Engineer: A phenylalanine on a loop is the landmark of this site on cobalt-precorrin 5A hydrolase/precorrin-3B C17-methyltransferase from Rhizobiaceae. Our design is a 74-residue minibinder.

Target: MRAKAPSPDTGRRLLVLGLGCERGTPPAELLDLALSVIPDPEDIAFVATLDARAEEPAMHAVARHFCVPLVTFPAARLEAETPRLANPSDRVFAITGCHGVAEAAALAQAGSGGRLIVEKTKSAHATAAIAETFQPLAAFSCGIDSAPSFSDSSREPA

Starting binder: QDPDFRYIEAIYRDRDGNLYSIQFYARKDRPDRFYVFRIDREGNLTFVYVSFRRVPESEIPAEIERIKRAFGLQ

Here is the predicted structure of the unmutated complex.
Amino acid sequence: MRAKAPSPDTGRRLLVLGLGCERGTPPAELLDLALSVIPDPEDIAFVATLDARAEEPAMHAVARHFCVPLVTFPAARLEAETPRLANPSDRVFAITGCHGVAEAAALAQAGSGGRLIVEKTKSAHATAAIAETFQPLAAFSCGIDSAPSFSDSSREPA
Amino acid sequence: QDPDFRYIEAIYRDRDGNLYSIQFYARKDRPDRFYVFRIDREGNLTFVYVSFRRVPESEIPAEIERIKRAFGLQ
């Protein structure tokens, strides 16, 4: 019996690294935590967190290390994920307005078909979790038929 | 600064007026990644698709054009 790993036959596995941290968390601490929970760094497609941490140097350092977008969510959006959290916390709710940051951000970005594969893991000042989702292999090659028109422009992401 | 890190974003609109961001992420020691996001009226990004391809630098414009055709973007 072989494991059900991501492959061309089952779709492209995408991992979302959900992170929470205190303001001023050292970038090295957050990166070490992230590396401790990730089974394969090349599978990470996003770093996800709370809007209030969108400016944290540590969040950007981790996203740049994995070469992926940093995506952020308002607390109300993360609170909508509470039924799917493995580790909801009333203490976190009192501080942030959502019952979890790391798990909820991972699930929010993974979408309704996503699932936690690593539950909240803590460091001194931060938390990490991982959700997985799958992108159908044929979606791009089947021709996405919604044809739009564009004005071309460029900007740098957060 | 990481001199091995490259990022390019280009914003396109479909025929219905929806905005899309195509974002390219590259580092020397990692597979290239092309992300497609939908942009809402408030400027928020919703993920649509990611391509994990190794693309030589000389072929990046062609890969962007392939993504634009697949999403019907100009």
């Amino acid at each position: 019996m072989r494991a059900k790993a991501p492959s061309p036959d089952t779709g492209r596995r995408l991992l979302v690294l959900g992170l929470g941290c205190e303001r001023g968390t050292p970038p090295a601490e957050l990166l070490d935590l992230a590396l401790s929970v990730i089974p394969d760094p090349e599978d990470i497609a996003f770093v996800a967190t709370l809007d209030a941490r969108a400016e944290e140097p540590a969040m950007h350092a981790v996203a740049r290390h994995f070469c992926v977008p940093l995506v952020t969510f308002p607390a109300a959006r993360l609170e909508a994920e509470t039924p799917r959290l493995a580790n909801p916390s009333d203490r976190v709710f009192a501080i942030t307005g959502c019952h979890g940051v790391a798990e909820a951000a991972a699930l929010a970005q993974a979408g309704s078909g996503g699932r936690l594969i690593v539950e909240k893991t803590k460091s001194a000042h931060a938390t990490a979790a991982i959700a997985e989702t799958f992108q159908p292999l044929a979606a791009f090659s089947c021709g996405i038929d919604s044809a739009p028109s564009f004005s071309d422009s460029s900007r740098e992401p957060a | 600064q990481d001199p091995d890190f490259r990022y390019i974003e280009a914003i396109y609109r479909d025929r219905d007026g929806n905005l899309y961001s195509i974002q390219f992420y590259a580092r020397k020691d990692r597979p290239d990644r092309f992300y497609v996001f939908r942009i809402d009226r408030e400027g928020n990004l919703t993920f649509v698709y990611v391509s994990f391809r190794r693309v030589p630098e000389s072929e990046i414009p062609a890969e962007i054009e392939r993504i634009k055709r697949a999403f019907g973007l100009q």

Analyst: The structures are modeled, so every binding effect is a prediction rather than a measurement.

Engineer: Round 1 is V50A+F52S. Binder V50, on strand 4, touches target L14 and has a backbone hydrogen bond to Q135; binder F52, in a loop, meets target R12 and L14. Upgrade or downgrade?

Analyst: A predicted downgrade. A50 has backbone bonds to target R12 and Q135, and S52 still meets R12, but the pose shifts and neither touches L14. Lost hydrophobic cover may be the cost.

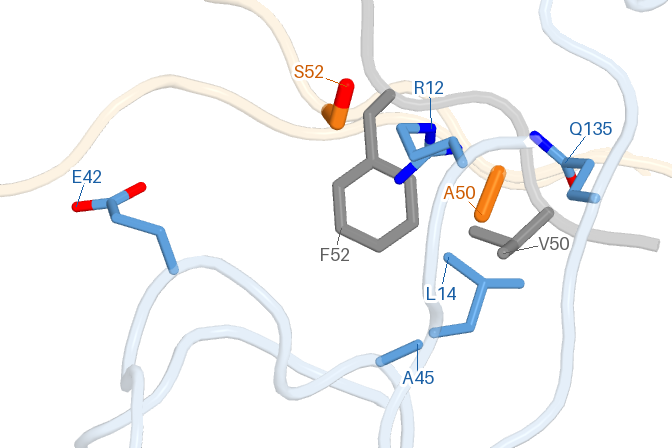
V50A+F52S by target R12, L14 and Q135, with old side chains gray, new ones orange and target residues blue. These views use one predicted model apiece and draw its polar contacts as dashes; the description keeps to bonds found in a majority of the models.

Engineer: Round 2 is F5Y, on strand 1, where F5 rests against target C67. Would swapping it in improve our hit?

Analyst: No, it models as a lateral change. Y5 keeps target C67 and adds R64, apparently to little benefit.

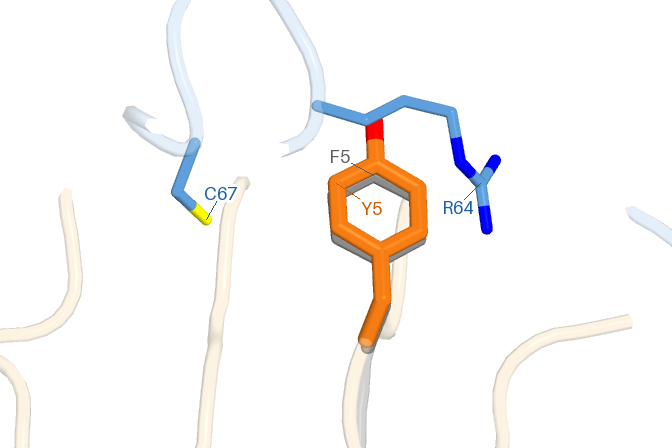
F5Y beside target R64 and C67.

Engineer: Round 3 is Y49L+V50A. On strand 4, Y49 touches target Q135 and F140, and V50 touches target L14. How would the interaction change?

Analyst: It is predicted to weaken. L49 meets target I144 instead, A50 leaves target L14, and binder Y7 loses target P157. The smaller pair may seat the strand less well.

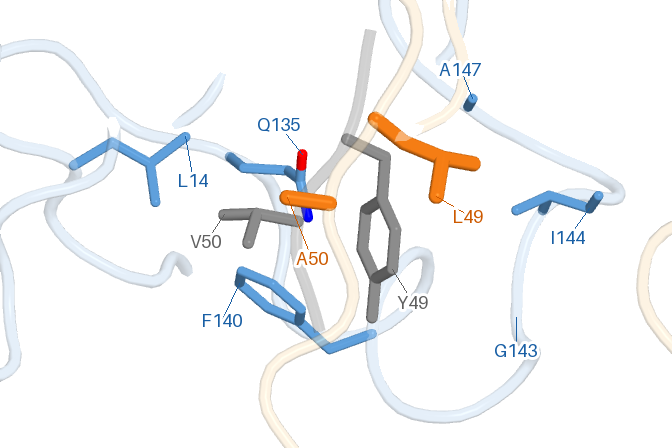
Y49L+V50A among target L14, Q135, F140 and I144.

Engineer: Round 4 is P3A+F5Y. Loop residue P3 has no steady partner, and F5 meets target C67. Would this outcompete the running best?

Analyst: Plausibly not; the models look evenly matched. A3 finds no partner either, and Y5 again adds target R64.

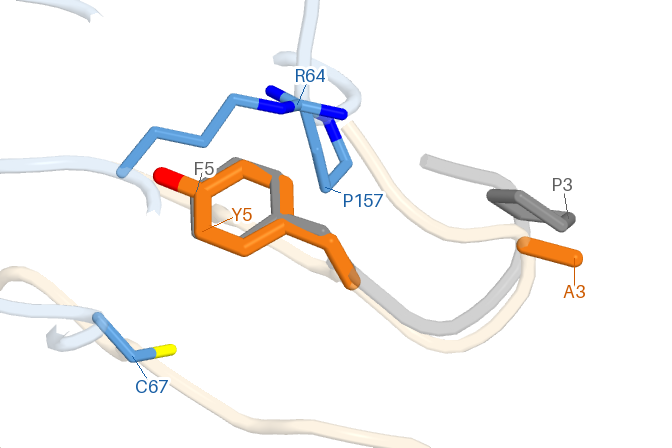
P3A+F5Y with target R64, C67 and P157.

Engineer: Round 5 is A26G, on strand 2, where A26 grazes target C67. Does it bind better?

Analyst: Yes, predicted binding goes up, making this the running best. G26 still only grazes C67, while binder R27 now leans on target H65. Removing the methyl may let that neighbor settle.

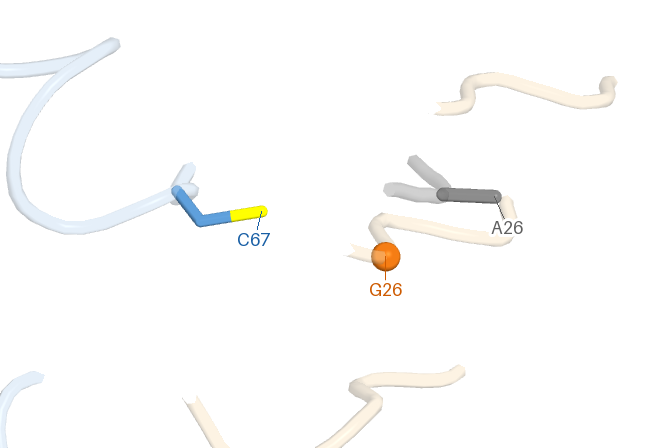
A26G next to target C67.

Engineer: Round 6 adds V50A alone, trimming the valine that touches target L14. Is that an upgrade or a downgrade?

Analyst: A downgrade in the prediction. The backbone bond to target Q135 survives, but the L14 contact goes, and binder R27 stops leaning on target H65. Valine's branches seem useful in this background.

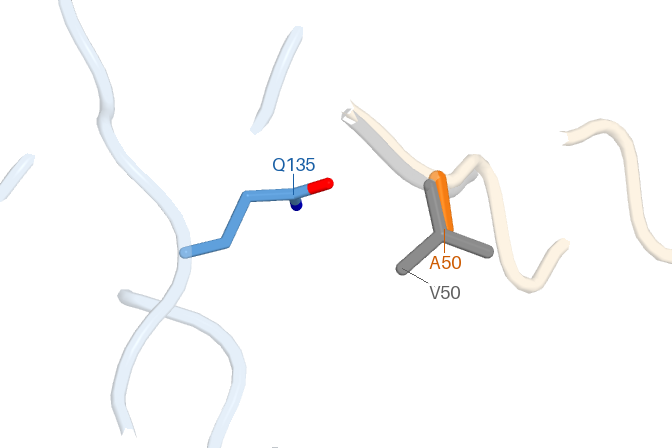
V50A near target Q135, with the old binder laid onto the new pose.

Engineer: Round 7 is F5Y+V50A. F5 now touches target R64 and C67, and V50 still covers target L14. Would this swap be an improvement?

Analyst: No, a lateral change is expected. Y5 keeps both partners, while binder A50 and F52 both leave L14. Binder R30 gains a salt bridge to target E42, which may compensate.

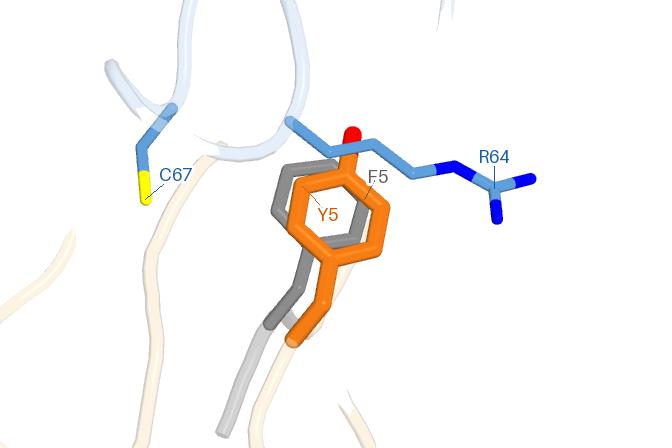
F5Y by target R64 and C67, with the old binder laid onto the new pose.

Engineer: Round 8 revisits Y49L+V50A, now with G26. Y49 touches target Q135 and A139, and V50 touches target L14. What happens to the interaction?

Analyst: Likely nothing, by the prediction. L49 only brushes those partners and A50 loses L14, but binder R30 and R54 form salt bridges with target E42, perhaps offsetting the looser packing.

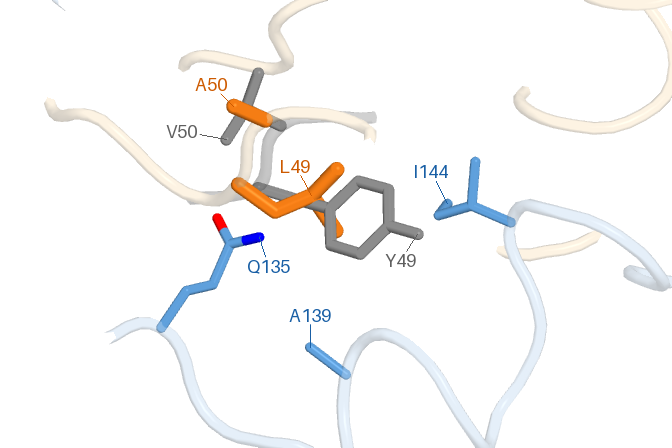
Y49L+V50A by target Q135, A139 and I144, with the old binder laid onto the new pose.

Engineer: Round 9 is F37V+Y49H. F37, on strand 3, lies against target F46, and Y49 against target Q135 and A139. Would this outcompete the running best?

Analyst: No, it is predicted to lose badly. H49 hydrogen-bonds to target Q135 and touches F140, but V37 has no steady contact and binder F47 loses target L14. Losing the ring against F46 is a plausible cause, though the edits aren't separated.

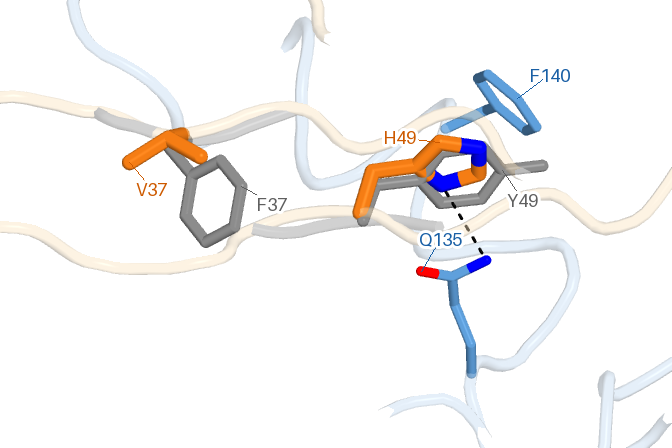
F37V+Y49H with target Q135 and F140, the old binder laid onto the new pose.

Engineer: Round 10 is D32F+V50A. Loop residue D32 has no steady contact; V50 meets target L14 and Q135. Does binding improve?

Analyst: Yes, computed binding goes up, and both edits carry forward. A50 keeps its backbone bond, and in the shifted pose binder R33, F34 and F52 gain target A45, F140 and Q135, respectively. Since V50A alone loses, D32F appears to make the difference. F32 has no steady target contact, so its effect is presumably indirect.

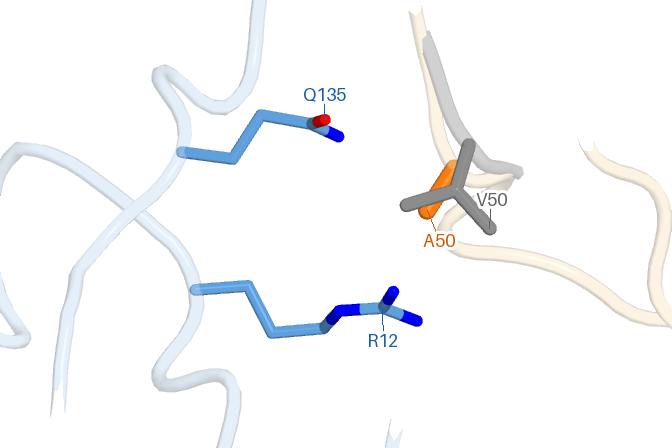
V50A by target R12 and Q135, with the old binder laid onto the new pose.

Engineer: Round 11 is Y25W+F71W. Y25, on strand 2, lies across target C67, V68 and P69; F71, on the helix, meets target F140. Upgrade or downgrade?

Analyst: A modeled downgrade. Both tryptophans keep those partners, but binder F37 loses target P69. The bulkier rings may displace neighboring packing.

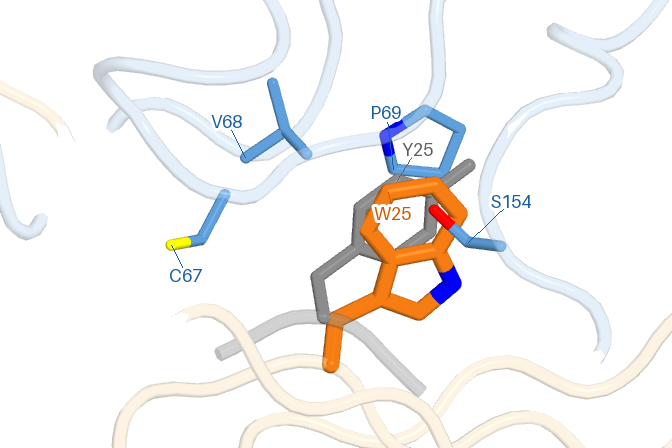
Y25W against target C67, V68 and P69.

Engineer: Round 12 is Y49H+K68T. Y49 touches target Q135, A139 and F140, while K68, on the helix, has no lasting contact. Would switching improve our hit?

Analyst: No, the predicted change is lateral. H49 keeps only F140, and T68 stays unengaged. Position 49 may not need all of tyrosine's contacts.

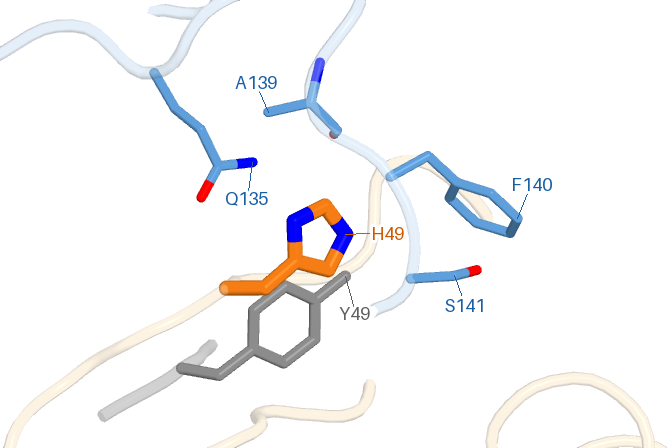
Y49H near target Q135, A139 and F140.

Engineer: Round 13 is E63L+R66K, at two helix positions that skim target F140. How would that change the interaction?

Analyst: It likely wouldn't, according to the models. L63 rests on target I144, and K66 brushes target G143 and I144, while binder R33 loses target A45. The trade seems even.

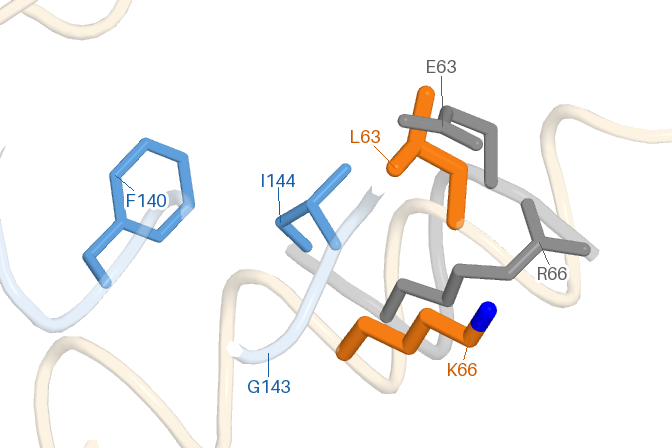
E63L+R66K near target F140, G143 and I144.

Engineer: Round 14 is I67L, where the helix's I67 sits against target F140. Would it beat the running best?

Analyst: Plausibly not; they are predicted to be evenly matched. Binder F34 loses F140, but L67 keeps it, so either hydrophobic shape seems to serve.

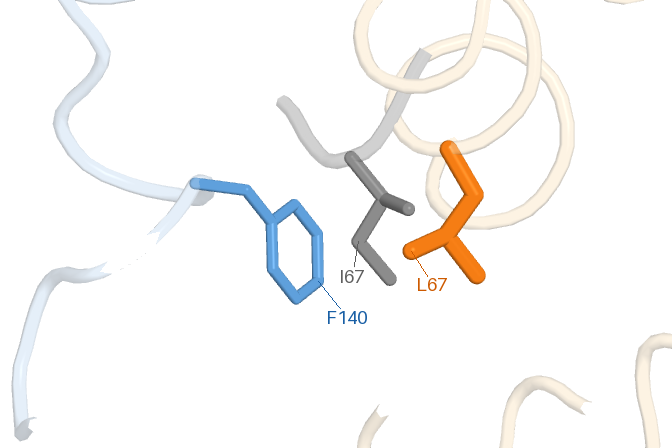
I67L against target F140.

Engineer: Round 15 is F5Y+Y49L. F5 touches target R64 and C67; Y49 touches target Q135, A139 and F140. Does this bind better?

Analyst: Yes, predicted binding rises, and both edits join the running best. Y5 keeps the same partners and L49 retains only F140 as the pose shifts. The contacts don't explain the gain, and neither edit can take sole credit.

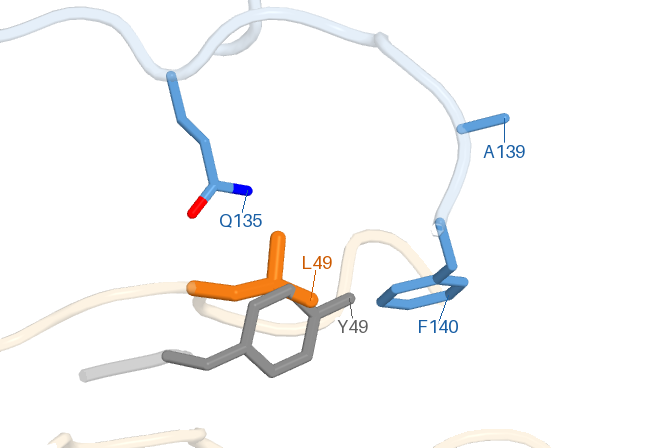
Y49L near target Q135, A139 and F140.

Engineer: Round 16 is Y25W alone, replacing the tyrosine on target C67, V68 and P69. An upgrade or a downgrade?

Analyst: A large predicted downgrade. W25 touches the same residues, but the binder adopts a different pose. The larger ring probably doesn't fit the existing arrangement.

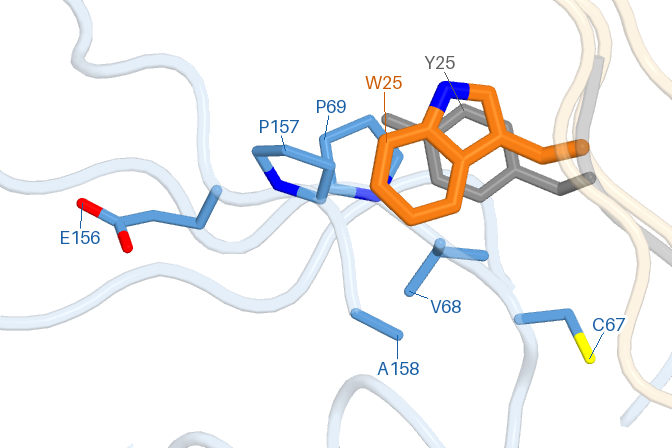
Y25W with target C67, V68, P69 and P157.

Engineer: Round 17 is Y25E, at that same tyrosine over target C67, V68 and P69. Would this swap improve our hit?

Analyst: No, it is a severe predicted setback, and the binder can't be placed reliably. A charged carboxylate probably suits this nonpolar patch poorly.

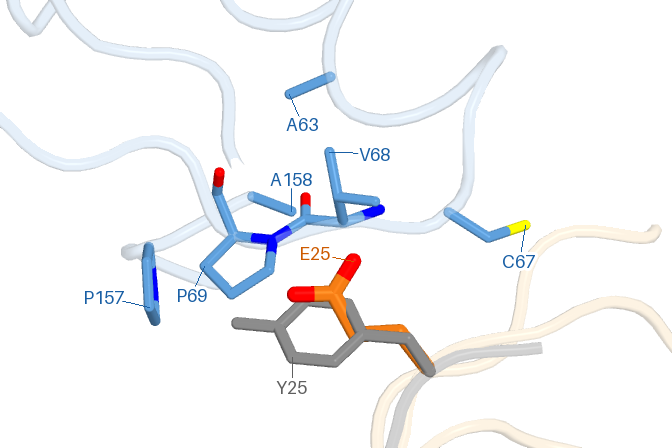
Y25E by target C67, V68 and P69, with the variant laid onto the earlier design's pose.

Engineer: Round 18 is L49P, where L49 on strand 4 touches target F140. How would the interaction respond?

Analyst: It is expected to weaken sharply. P49 meets target A138 instead, binder A50 loses its backbone bond to target Q135, and binder F47 leaves target L14. Proline restricts the backbone and lacks an amide hydrogen, so it likely distorts the strand.

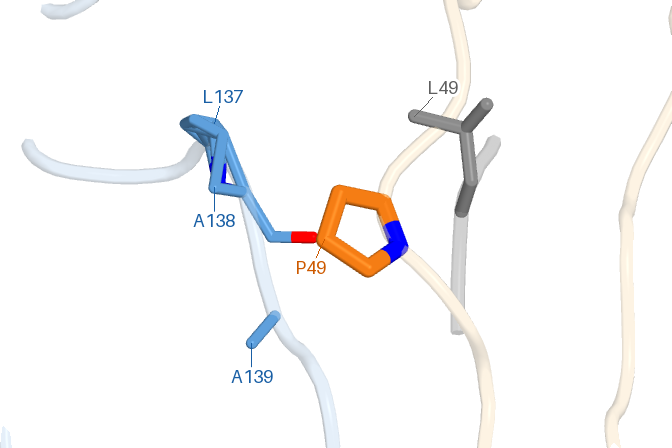
L49P by target L137, A138 and A139, with the old binder laid onto the new pose.

Engineer: Round 19 is G26D+F71L. G26 grazes target C67, and F71 rests on target F140. Would this outcompete the running best?

Analyst: No, the models have it losing heavily. D26 still grazes C67, but L71 leaves F140. Binder R27 loses its bond to target R64's backbone, and binder F37 and F47 lose target F46 and L14, respectively. The added charge, the missing ring or both could be responsible.

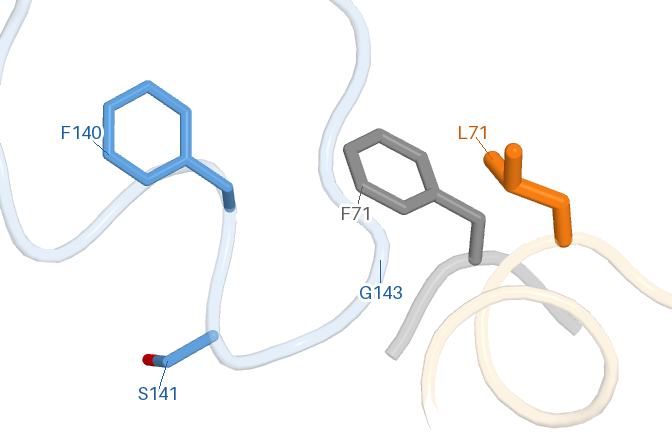
F71L near target F140, S141 and G143.

Engineer: Which design comes out best overall?

Analyst: The one from round 15, carrying F5Y+A26G+D32F+Y49L+V50A. It is predicted to bind far better than the start, with a confidently modeled interface.

Final binder: QDPDYRYIEAIYRDRDGNLYSIQFYGRKDRPFRFYVFRIDREGNLTFVLASFRRVPESEIPAEIERIKRAFGLQ

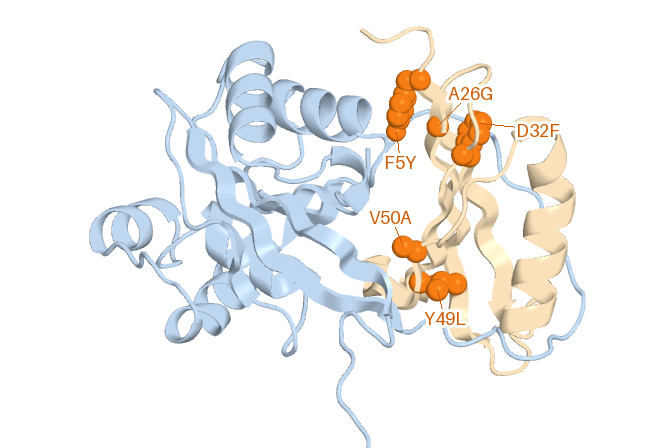
The final complex, with the target pale blue, the binder pale orange and side chains that differ from the start as orange spheres.

Engineer: What does this target want from a binder?

Analyst: The predictions favor an aromatic sheet face: binder Y25 over target C67, V68 and P69, binder Y35 and F37 over target F46 and P69, and binder F47 over target L14 and F46. Binder L49, A70 and F71 give target F140 nonpolar company. In the final model, binder R27, R33 and Y35 hydrogen-bond to the target's backbone, A50 keeps its backbone bond to target Q135, and binder R54 pairs with target E42.

They also favor glycine at binder position 26, phenylalanine at 32 alongside A50, and Y5 together with L49. Context matters, since Y49L and V50A each appear in losing, level and winning variants. The models argue against tryptophan or glutamate at 25 and proline at 49. They also suggest keeping the rings at 37, 52 and 71, though that evidence comes only from paired edits.